Fitting a nanobody to a Corynebacterium hydrolase

This site on a Corynebacterium hydrolase poses a mixed chemical problem. Oily phenylalanine and isoleucine side chains lie among aspartates, an arginine and a glutamine, spread over a loop and neighbouring helices. A binder has to cover the oily surface while compensating the polar groups for any water it displaces.

Target sequence: MQILGFGAGPYKTNTYIVEHNSRAFVVDPGMHTMGRIIELSNEHGFAIEAIVLTHGHLDHTREAGDLAKRFDIPAYIHPADEFMLHTGEGGSPQSQLLFDASSMLPIKDIRHLHDGRQLKLIDLEFDVYHCPGHSPGSTVIVAEDFALTGDVLFKGSIGRSDFENSDAQAMDDSLRKLLKVLDDKLTLLPGHGPTTTMRAERKTNGFLLQLGEVI

Starting nanobody: QVQLQESGGGLVQAGGSLRLSCTTSGLSLSYYNMSWFRQAPGEEREFVGAIRAFGGSTDYADSVKGRFTISRDNAKNTFYLQMNSLKTEDTAVYYCAALWGSSPDVRGPPDYWGQGTQVTVSS

In silico complex, binder last:
Amino acid sequence: MQILGFGAGPYKTNTYIVEHNSRAFVVDPGMHTMGRIIELSNEHGFAIEAIVLTHGHLDHTREAGDLAKRFDIPAYIHPADEFMLHTGEGGSPQSQLLFDASSMLPIKDIRHLHDGRQLKLIDLEFDVYHCPGHSPGSTVIVAEDFALTGDVLFKGSIGRSDFENSDAQAMDDSLRKLLKVLDDKLTLLPGHGPTTTMRAERKTNGFLLQLGEVI
Amino acid sequence: QVQLQESGGGLVQAGGSLRLSCTTSGLSLSYYNMSWFRQAPGEEREFVGAIRAFGGSTDYADSVKGRFTISRDNAKNTFYLQMNSLKTEDTAVYYCAALWGSSPDVRGPPDYWGQGTQVTVSS
């Protein structure tokens, strides 16, 4: 199993490709990602079988419809964020303009992520945690050695929860859940910024430490 | 909806004291650096002082060190600027501001601004 990652688009959003035995899925294909994803597929010789969306914000989803059409594949998202896939609904007017949301292609085959239900892709199983706050349908997807944290947990920070469809109390509850369920050994693959570990963030992330101090 | 609302401004004689309050709503306050800025007529807005989200360390502009003190009351979602030994040069509109707690420069551009409150120091 290998993981390829790169930042793209106006917000430097991280896109990941999770590959196992020449089968792969793409995580958060944002703006300006399709060309690079096709190039990597050809270079490494893997087949793209699915798209996984950590949440519905445009910088993570902008080219999901393009990829889904190109490869005739499903996209997985939590149902609470599905509405955002309809031309960037729930995003600011500025964000919708920046990401050219009116030109987004629809996704023909949308499948749902479910809290506490395993996601089965590429002959692997992943635990899914619904972690609302940054968005209504934010999820964290956990493998044996890594977690895709989207915009819930970053190196040294957390996702903002001061947007129109955000919920700051839900974010606090989601982060407390992650403190309980995420193993220290996990490599964290966030939607923005560098990789980190759960061990490092538990020890040094000011946002997480403050939640622990309220105990 | 994020709101920052200043109060406590007014007219005071030089050498006097005044306390400004900033009441906040729509924020998880523990996640923000909180700061005060001021703007005199015809001048750019300038940093006065800040308290960091984590650890609570304070930073003050040289012009106000020893005279101004920032404090907060988390139970009331309120921040304070205690201004002592006021000078005519302290006359300005004072703004409360909030900046995301992981931002590296507490003096950098804030995410949210209050409406401002006038402080006038007469001789």

Numbering runs sequentially along each chain, with no antibody scheme. Structures and outcomes are computed, not measured: changes in binding reflect how a prediction model judges each variant's interface.

At the start, the nanobody's Y31, F54, W100 and S102, drawn from all three binding loops (CDR1 to CDR3), gather around target F207. Its Y32, D111 and Y112 meet the charged loop that carries target R160 and D162. Each round makes one or more swaps in the working design, the best nanobody so far, and is compared with it.

Round 1. What does Y31->L do in CDR1? Result: The modelled interface deteriorates sharply. The tyrosine rests against target I158 and F207 and hydrogen bonds to target D172. With leucine, the nanobody has no reliable placement, so there are no new contacts to read. Oiliness alone is apparently not enough here, and Y31 stays.

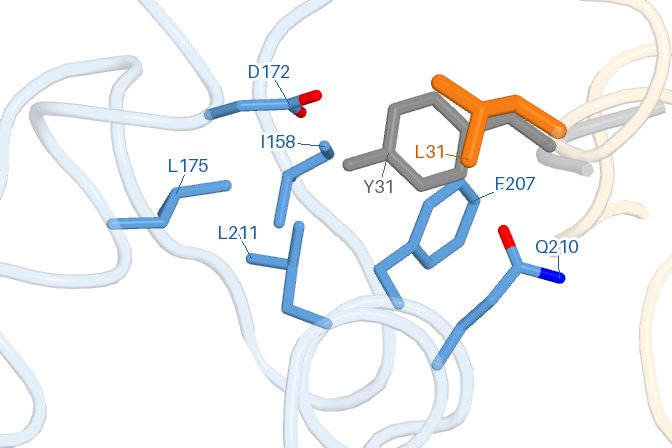
Y31->L, with the old side chain gray, the new one orange and target residues, including I158, D172 and F207, blue. The close-ups each come from a single predicted structure, whose polar contacts are dashed; the description keeps to bonds found in a majority of the models.

Round 2. How does a positive charge fare at the same position, with Y31->R? Result: It is predicted to be very harmful. Arginine could in principle pair with target D172, the tyrosine's hydrogen bond partner, but no trustworthy pose emerges. One possible cost is putting a charge beside the target's oily I158 and F207.

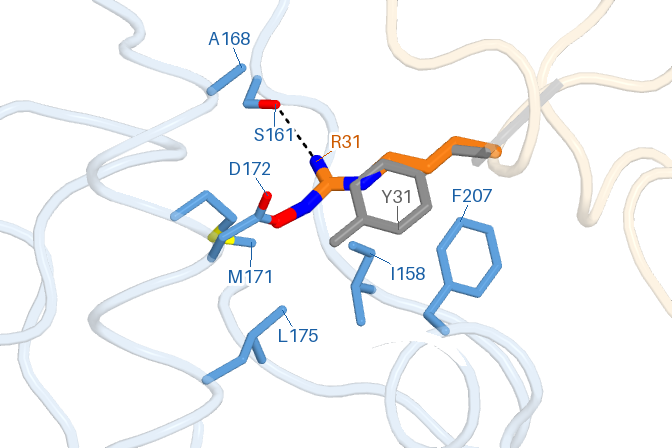
Y31->R among target residues including I158, D172 and F207.

Round 3. What happens when CDR3 takes W100->L and G101->V together? Result: The modelled interface deteriorates badly. The tryptophan hydrogen bonds to target S157 and lies against I158, R160 and F207, while the glycine only grazes F207. The variant cannot be placed with confidence. Losing the broad ring or restricting a flexible backbone could each be responsible, and neither swap is kept.

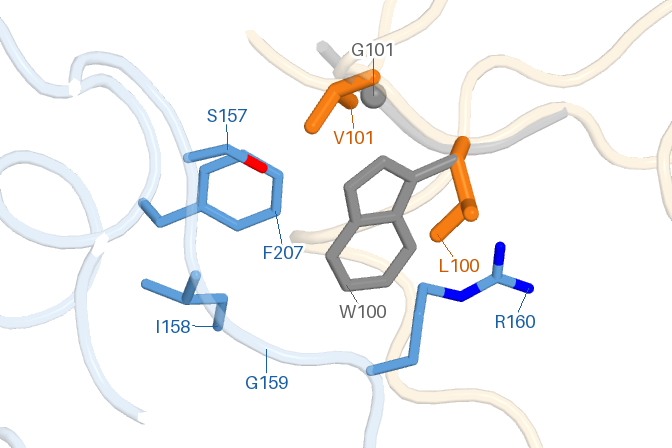
W100->L and G101->V laid onto the earlier design's pose, with target S157, I158, R160 and F207.

Round 4. Does the tyrosine's hydroxyl matter, as tested by Y31->F? Result: Removing it is predicted to be harmless, with no real gain. The ring still covers target I158 and F207 and now meets L211, but the bond to D172 is gone. Hydrogen bonds from binder S30 to target Q210 and from binder W100 to target S157 also disappear. Extra oily contact may offset these losses. The working design keeps Y31.

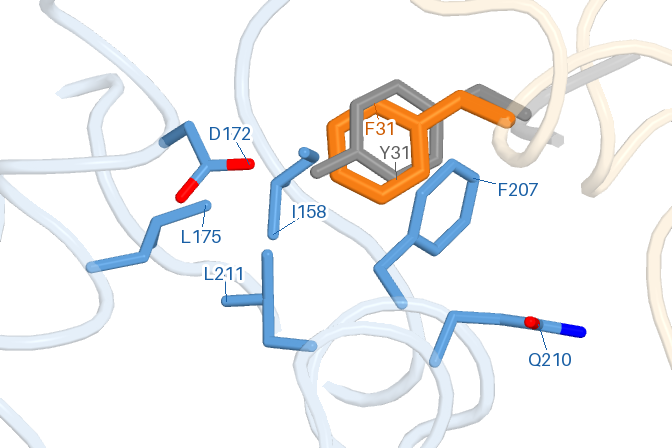
Y31->F beside target I158, D172, F207 and L211.

Round 5. What comes of pairing S28->L with Y31->N in CDR1? Result: The modelled interface improves, and both swaps enter the working design. Leucine 28 only brushes target A168, as the serine did. Asparagine 31 gives up target I158 and D172, stays against F207 and gains a hydrogen bond to Q210. A small amide is a plausible partner for that glutamine, but the swaps arrive together, so neither can claim the credit.

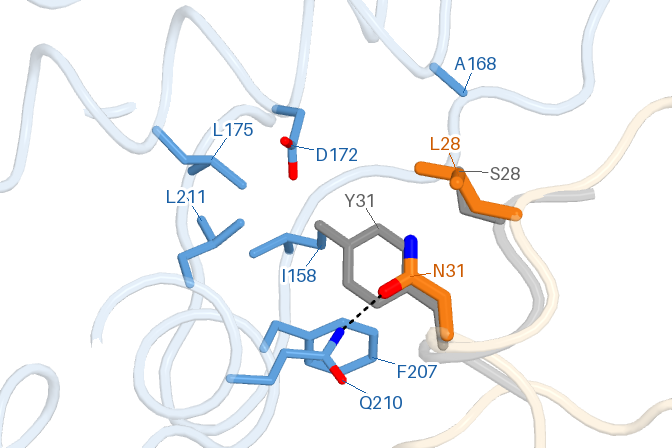
S28->L and Y31->N with target A168, D172, F207 and Q210.

Round 6. What does an added methyl group do in CDR3, through S102->T? Result: This small swap is predicted to be severely harmful. The serine hydrogen bonds to target S157 while sitting against F207. Threonine retains a hydroxyl, yet the model finds no dependable arrangement for the complex. The space may be too tight for a branched side chain.

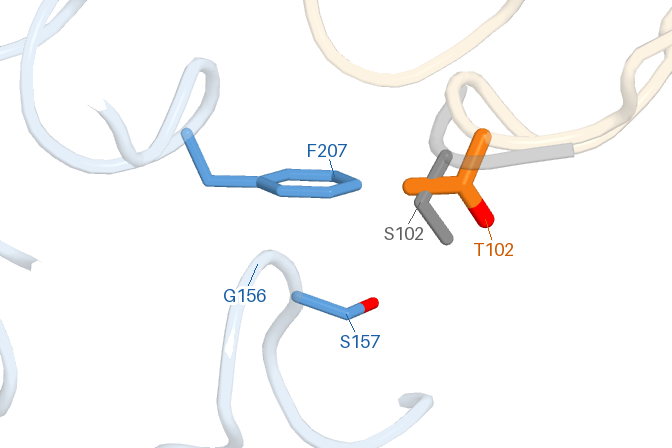
S102->T next to target G156, S157 and F207.

Round 7. And an added hydroxyl in CDR2, through F54->Y? Result: The modelled interface deteriorates. Phenylalanine lies across G206, F207 and Q210 on a target helix, whereas tyrosine keeps only G206. The hydroxyl's need for room and a polar partner may pull the ring out of position. F54 stays.

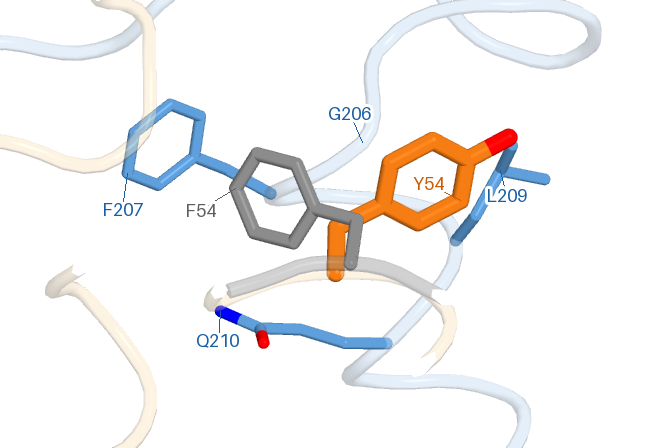
F54->Y against target G206, F207, L209 and Q210.

Round 8. How do N31->I in CDR1 and F54->A in CDR2 fare together? Result: The pair is predicted to be highly harmful. Both original residues touch target F207 and Q210, the asparagine reaching the latter by a hydrogen bond. Isoleucine's side chain cannot form that bond, and alanine offers little surface. With the variant's pose uncertain, the damage cannot be divided between them.

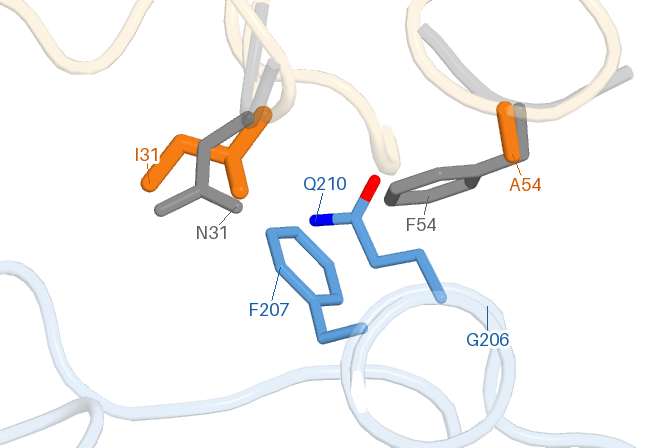
N31->I and F54->A laid onto the earlier design's pose, with target G206, F207 and Q210.

Round 9. What follows from S30->R in CDR1? Result: The swap is predicted to be helpful and is carried forward. In the working design, the serine makes only glancing contact with target Q210. Arginine forms a salt bridge with target D172, leans on Q210 and hydrogen bonds to it through the backbone. Its length and charge probably suit an aspartate that lost its tyrosine partner in round 5.

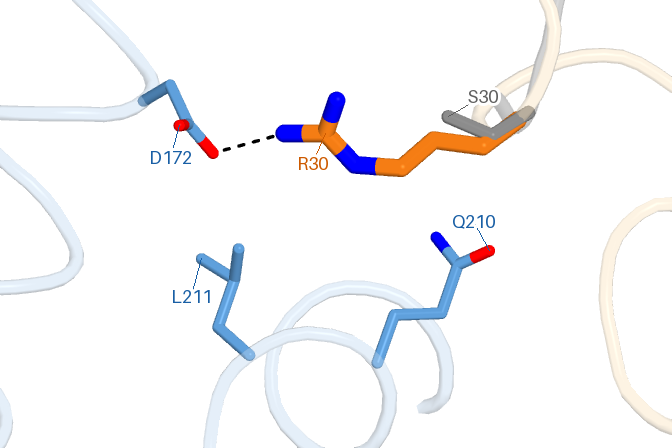
S30->R with target D172, Q210 and L211.

Round 10. What if a branched side chain replaces the CDR2 ring, with F54->I? Result: The modelled interface holds about level. Isoleucine keeps target G206 and F207 but lets go of Q210, which also loses its packing with binder R30 and its hydrogen bond with binder N31. Binder W100 gains contact with target G159 and loses its bond to S157. The contacts do not explain why these losses cost so little. F54 remains.

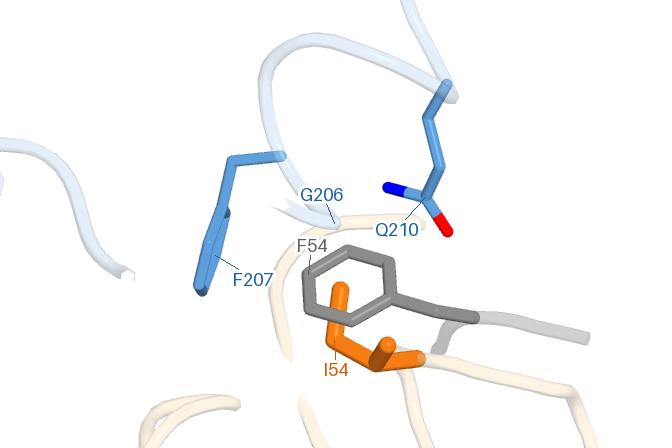
F54->I beside target G206, F207 and Q210.

Round 11. What is the effect of A53->N, next door in CDR2? Result: It is predicted to be harmful. Alanine scarcely reaches target Q210, and asparagine merely skims F207 and Q210. Meanwhile, the hydrogen bond from binder N31 to target Q210 disappears. The new amide may disturb its neighbours without earning a bond of its own.

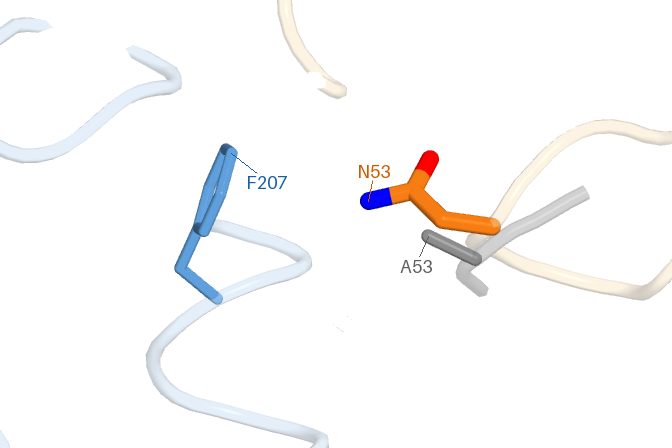
A53->N near target F207.

Round 12. How does the end of CDR3 respond to Y112->P? Result: The modelled interface deteriorates. Tyrosine both hydrogen bonds to and rests on target D162, while proline makes no lasting target contact. The salt bridge from binder D111 to target R160 also goes, although binder W100 picks up target G159. Proline's constrained backbone may shift its neighbour, adding to the loss of the ring.

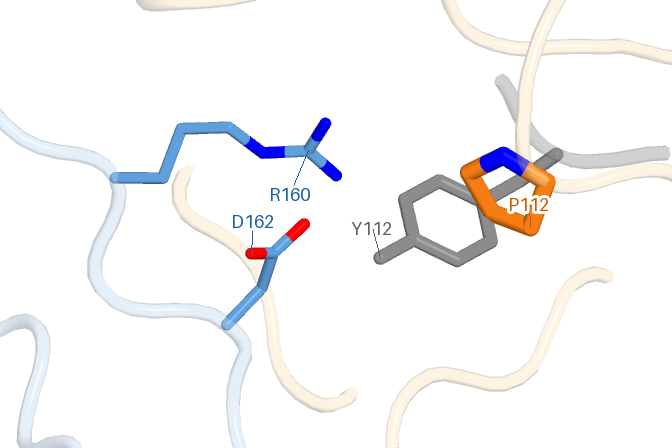
Y112->P with target R160 and D162.

Round 13. What about A53->Q in CDR2 combined with W100->H in CDR3? Result: Together they are predicted to be very harmful, and no credible pose is found. The alanine hardly meets target Q210, but the tryptophan spans target S157, I158, R160 and F207. Histidine may be too small and polar to stand in, though the glutamine could also contribute.

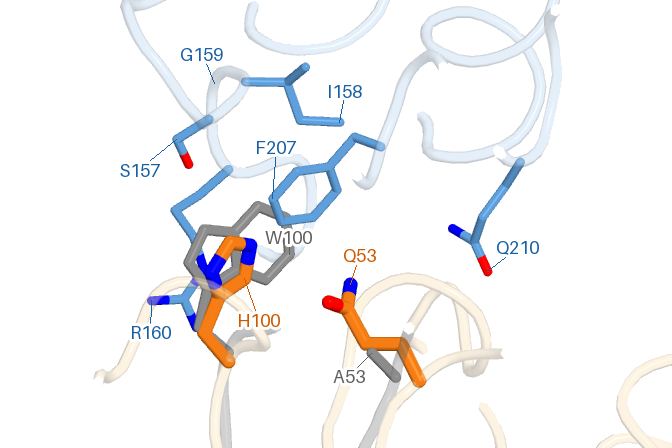
A53->Q and W100->H laid onto the earlier design's pose, with target S157, I158, R160, F207 and Q210.

Round 14. Where do N31->V in CDR1 and Y112->R in CDR3 lead? Result: The modelled interface deteriorates steeply. The swaps remove the amide that bonds to target Q210 and the tyrosine that bonds to target D162. Arginine might seem a natural match for that aspartate, but the pose is too uncertain to show any pairing, and the two effects cannot be separated.

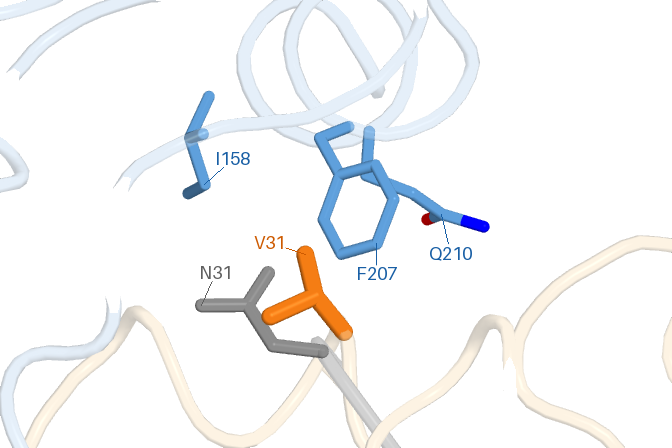
N31->V with target I158, F207 and Q210.

Round 15. How does a flexible side chain do in CDR2, with F54->M? Result: The swap is predicted to be harmful. Methionine keeps target G206 and F207 but loses Q210, and binder W100 loses its hydrogen bond to target S157. Isoleucine sheds these contacts too without a penalty, so they cannot be the whole explanation. Methionine's greater flexibility may be the difference.

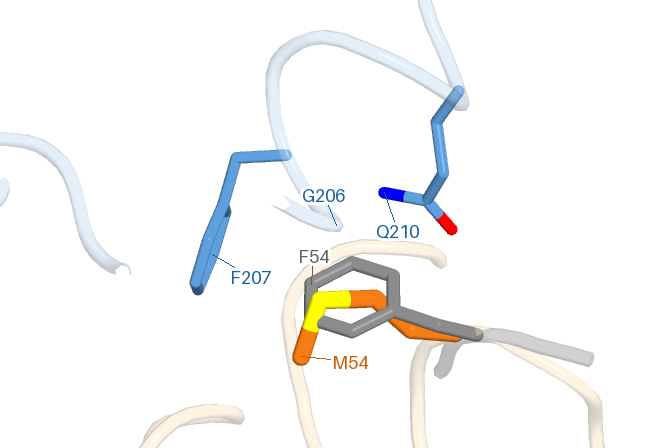
F54->M against target G206, F207 and Q210.

Round 16. What does removing a CDR1 hydroxyl do, with Y32->F? Result: The modelled interface improves, and F32 joins the working design. Tyrosine hydrogen bonds to target D162, whereas phenylalanine settles against it. An exposed hydrogen bond competes with water and can be worth little, so the ring may gain more from its new fit than it loses with the hydroxyl.

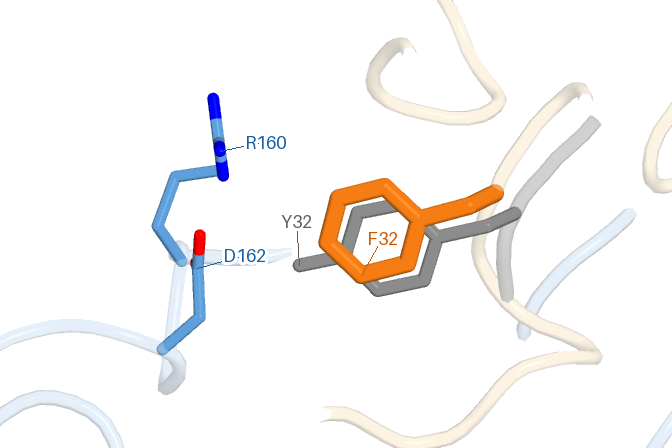
Y32->F beside target R160 and D162.

Round 17. What happens with Y112->V in CDR3? Result: It is predicted to be strongly harmful. By now the tyrosine lies against target D162 and hydrogen bonds to both its side chain and its backbone. Valine has no persistent contact with the target, and binder F32 loses its hold on D162 as well. This suggests that Y112 helps seat the other ring.

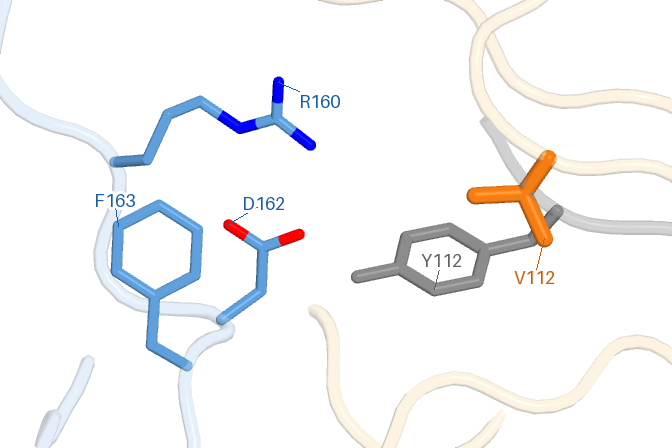
Y112->V with target R160, D162 and F163.

Round 18. Does L28->T in CDR1 make a difference? Result: The modelled interface is essentially unchanged. Leucine now sits against target A168, which threonine only grazes, and binder N31 loses its hydrogen bond to target Q210. Neither contact seems decisive in this setting. The working design keeps L28.

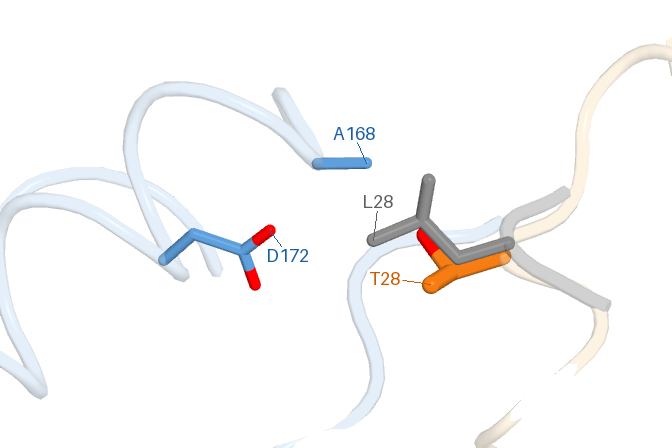
L28->T near target A168 and D172.

The best design overall carries S28->L, S30->R, Y31->N and Y32->F. Its modelled interface is far better than the starting one, though it is predicted with only moderate confidence.

Final nanobody: QVQLQESGGGLVQAGGSLRLSCTTSGLLLRNFNMSWFRQAPGEEREFVGAIRAFGGSTDYADSVKGRFTISRDNAKNTFYLQMNSLKTEDTAVYYCAALWGSSPDVRGPPDYWGQGTQVTVSS

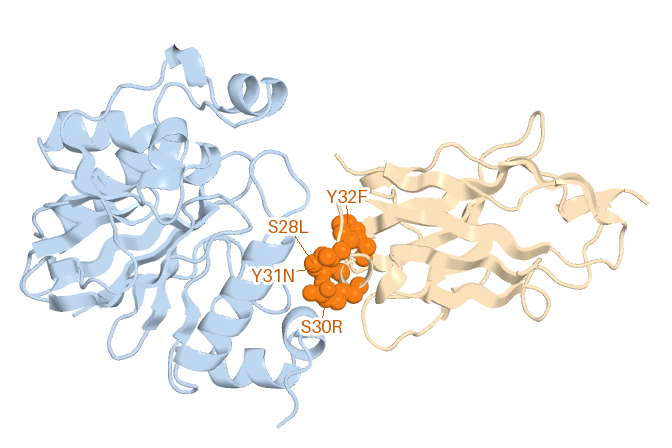
The whole final complex, with the target pale blue, the binder pale orange and the side chains that differ from the start as orange spheres.

So what does this target want from a binder? The predictions favor a close fit around target F207, supplied by binder N31, F54, W100 and S102. Serine at 102 also bonds to target S157, as does the broad tryptophan at 100, whose replacements fare badly but are tested only in pairs. Position 54 suits phenylalanine or isoleucine. Position 31 accepts tyrosine, phenylalanine or, alongside L28, an asparagine that reaches target Q210.

Around that core, the predictions favor opposite charges at two spots: binder R30 for target D172, and binder D111 for target R160. Target D162 is best served by rings, with a hydrogen-bonding tyrosine at binder position 112 and a plain phenylalanine at 32. Binder position 28 takes leucine or threonine about equally.

The choices they disfavor in the binder are leucine or arginine at 31, asparagine at 53, tyrosine or methionine at 54, proline or valine at 112, and even the extra methyl of threonine at 102.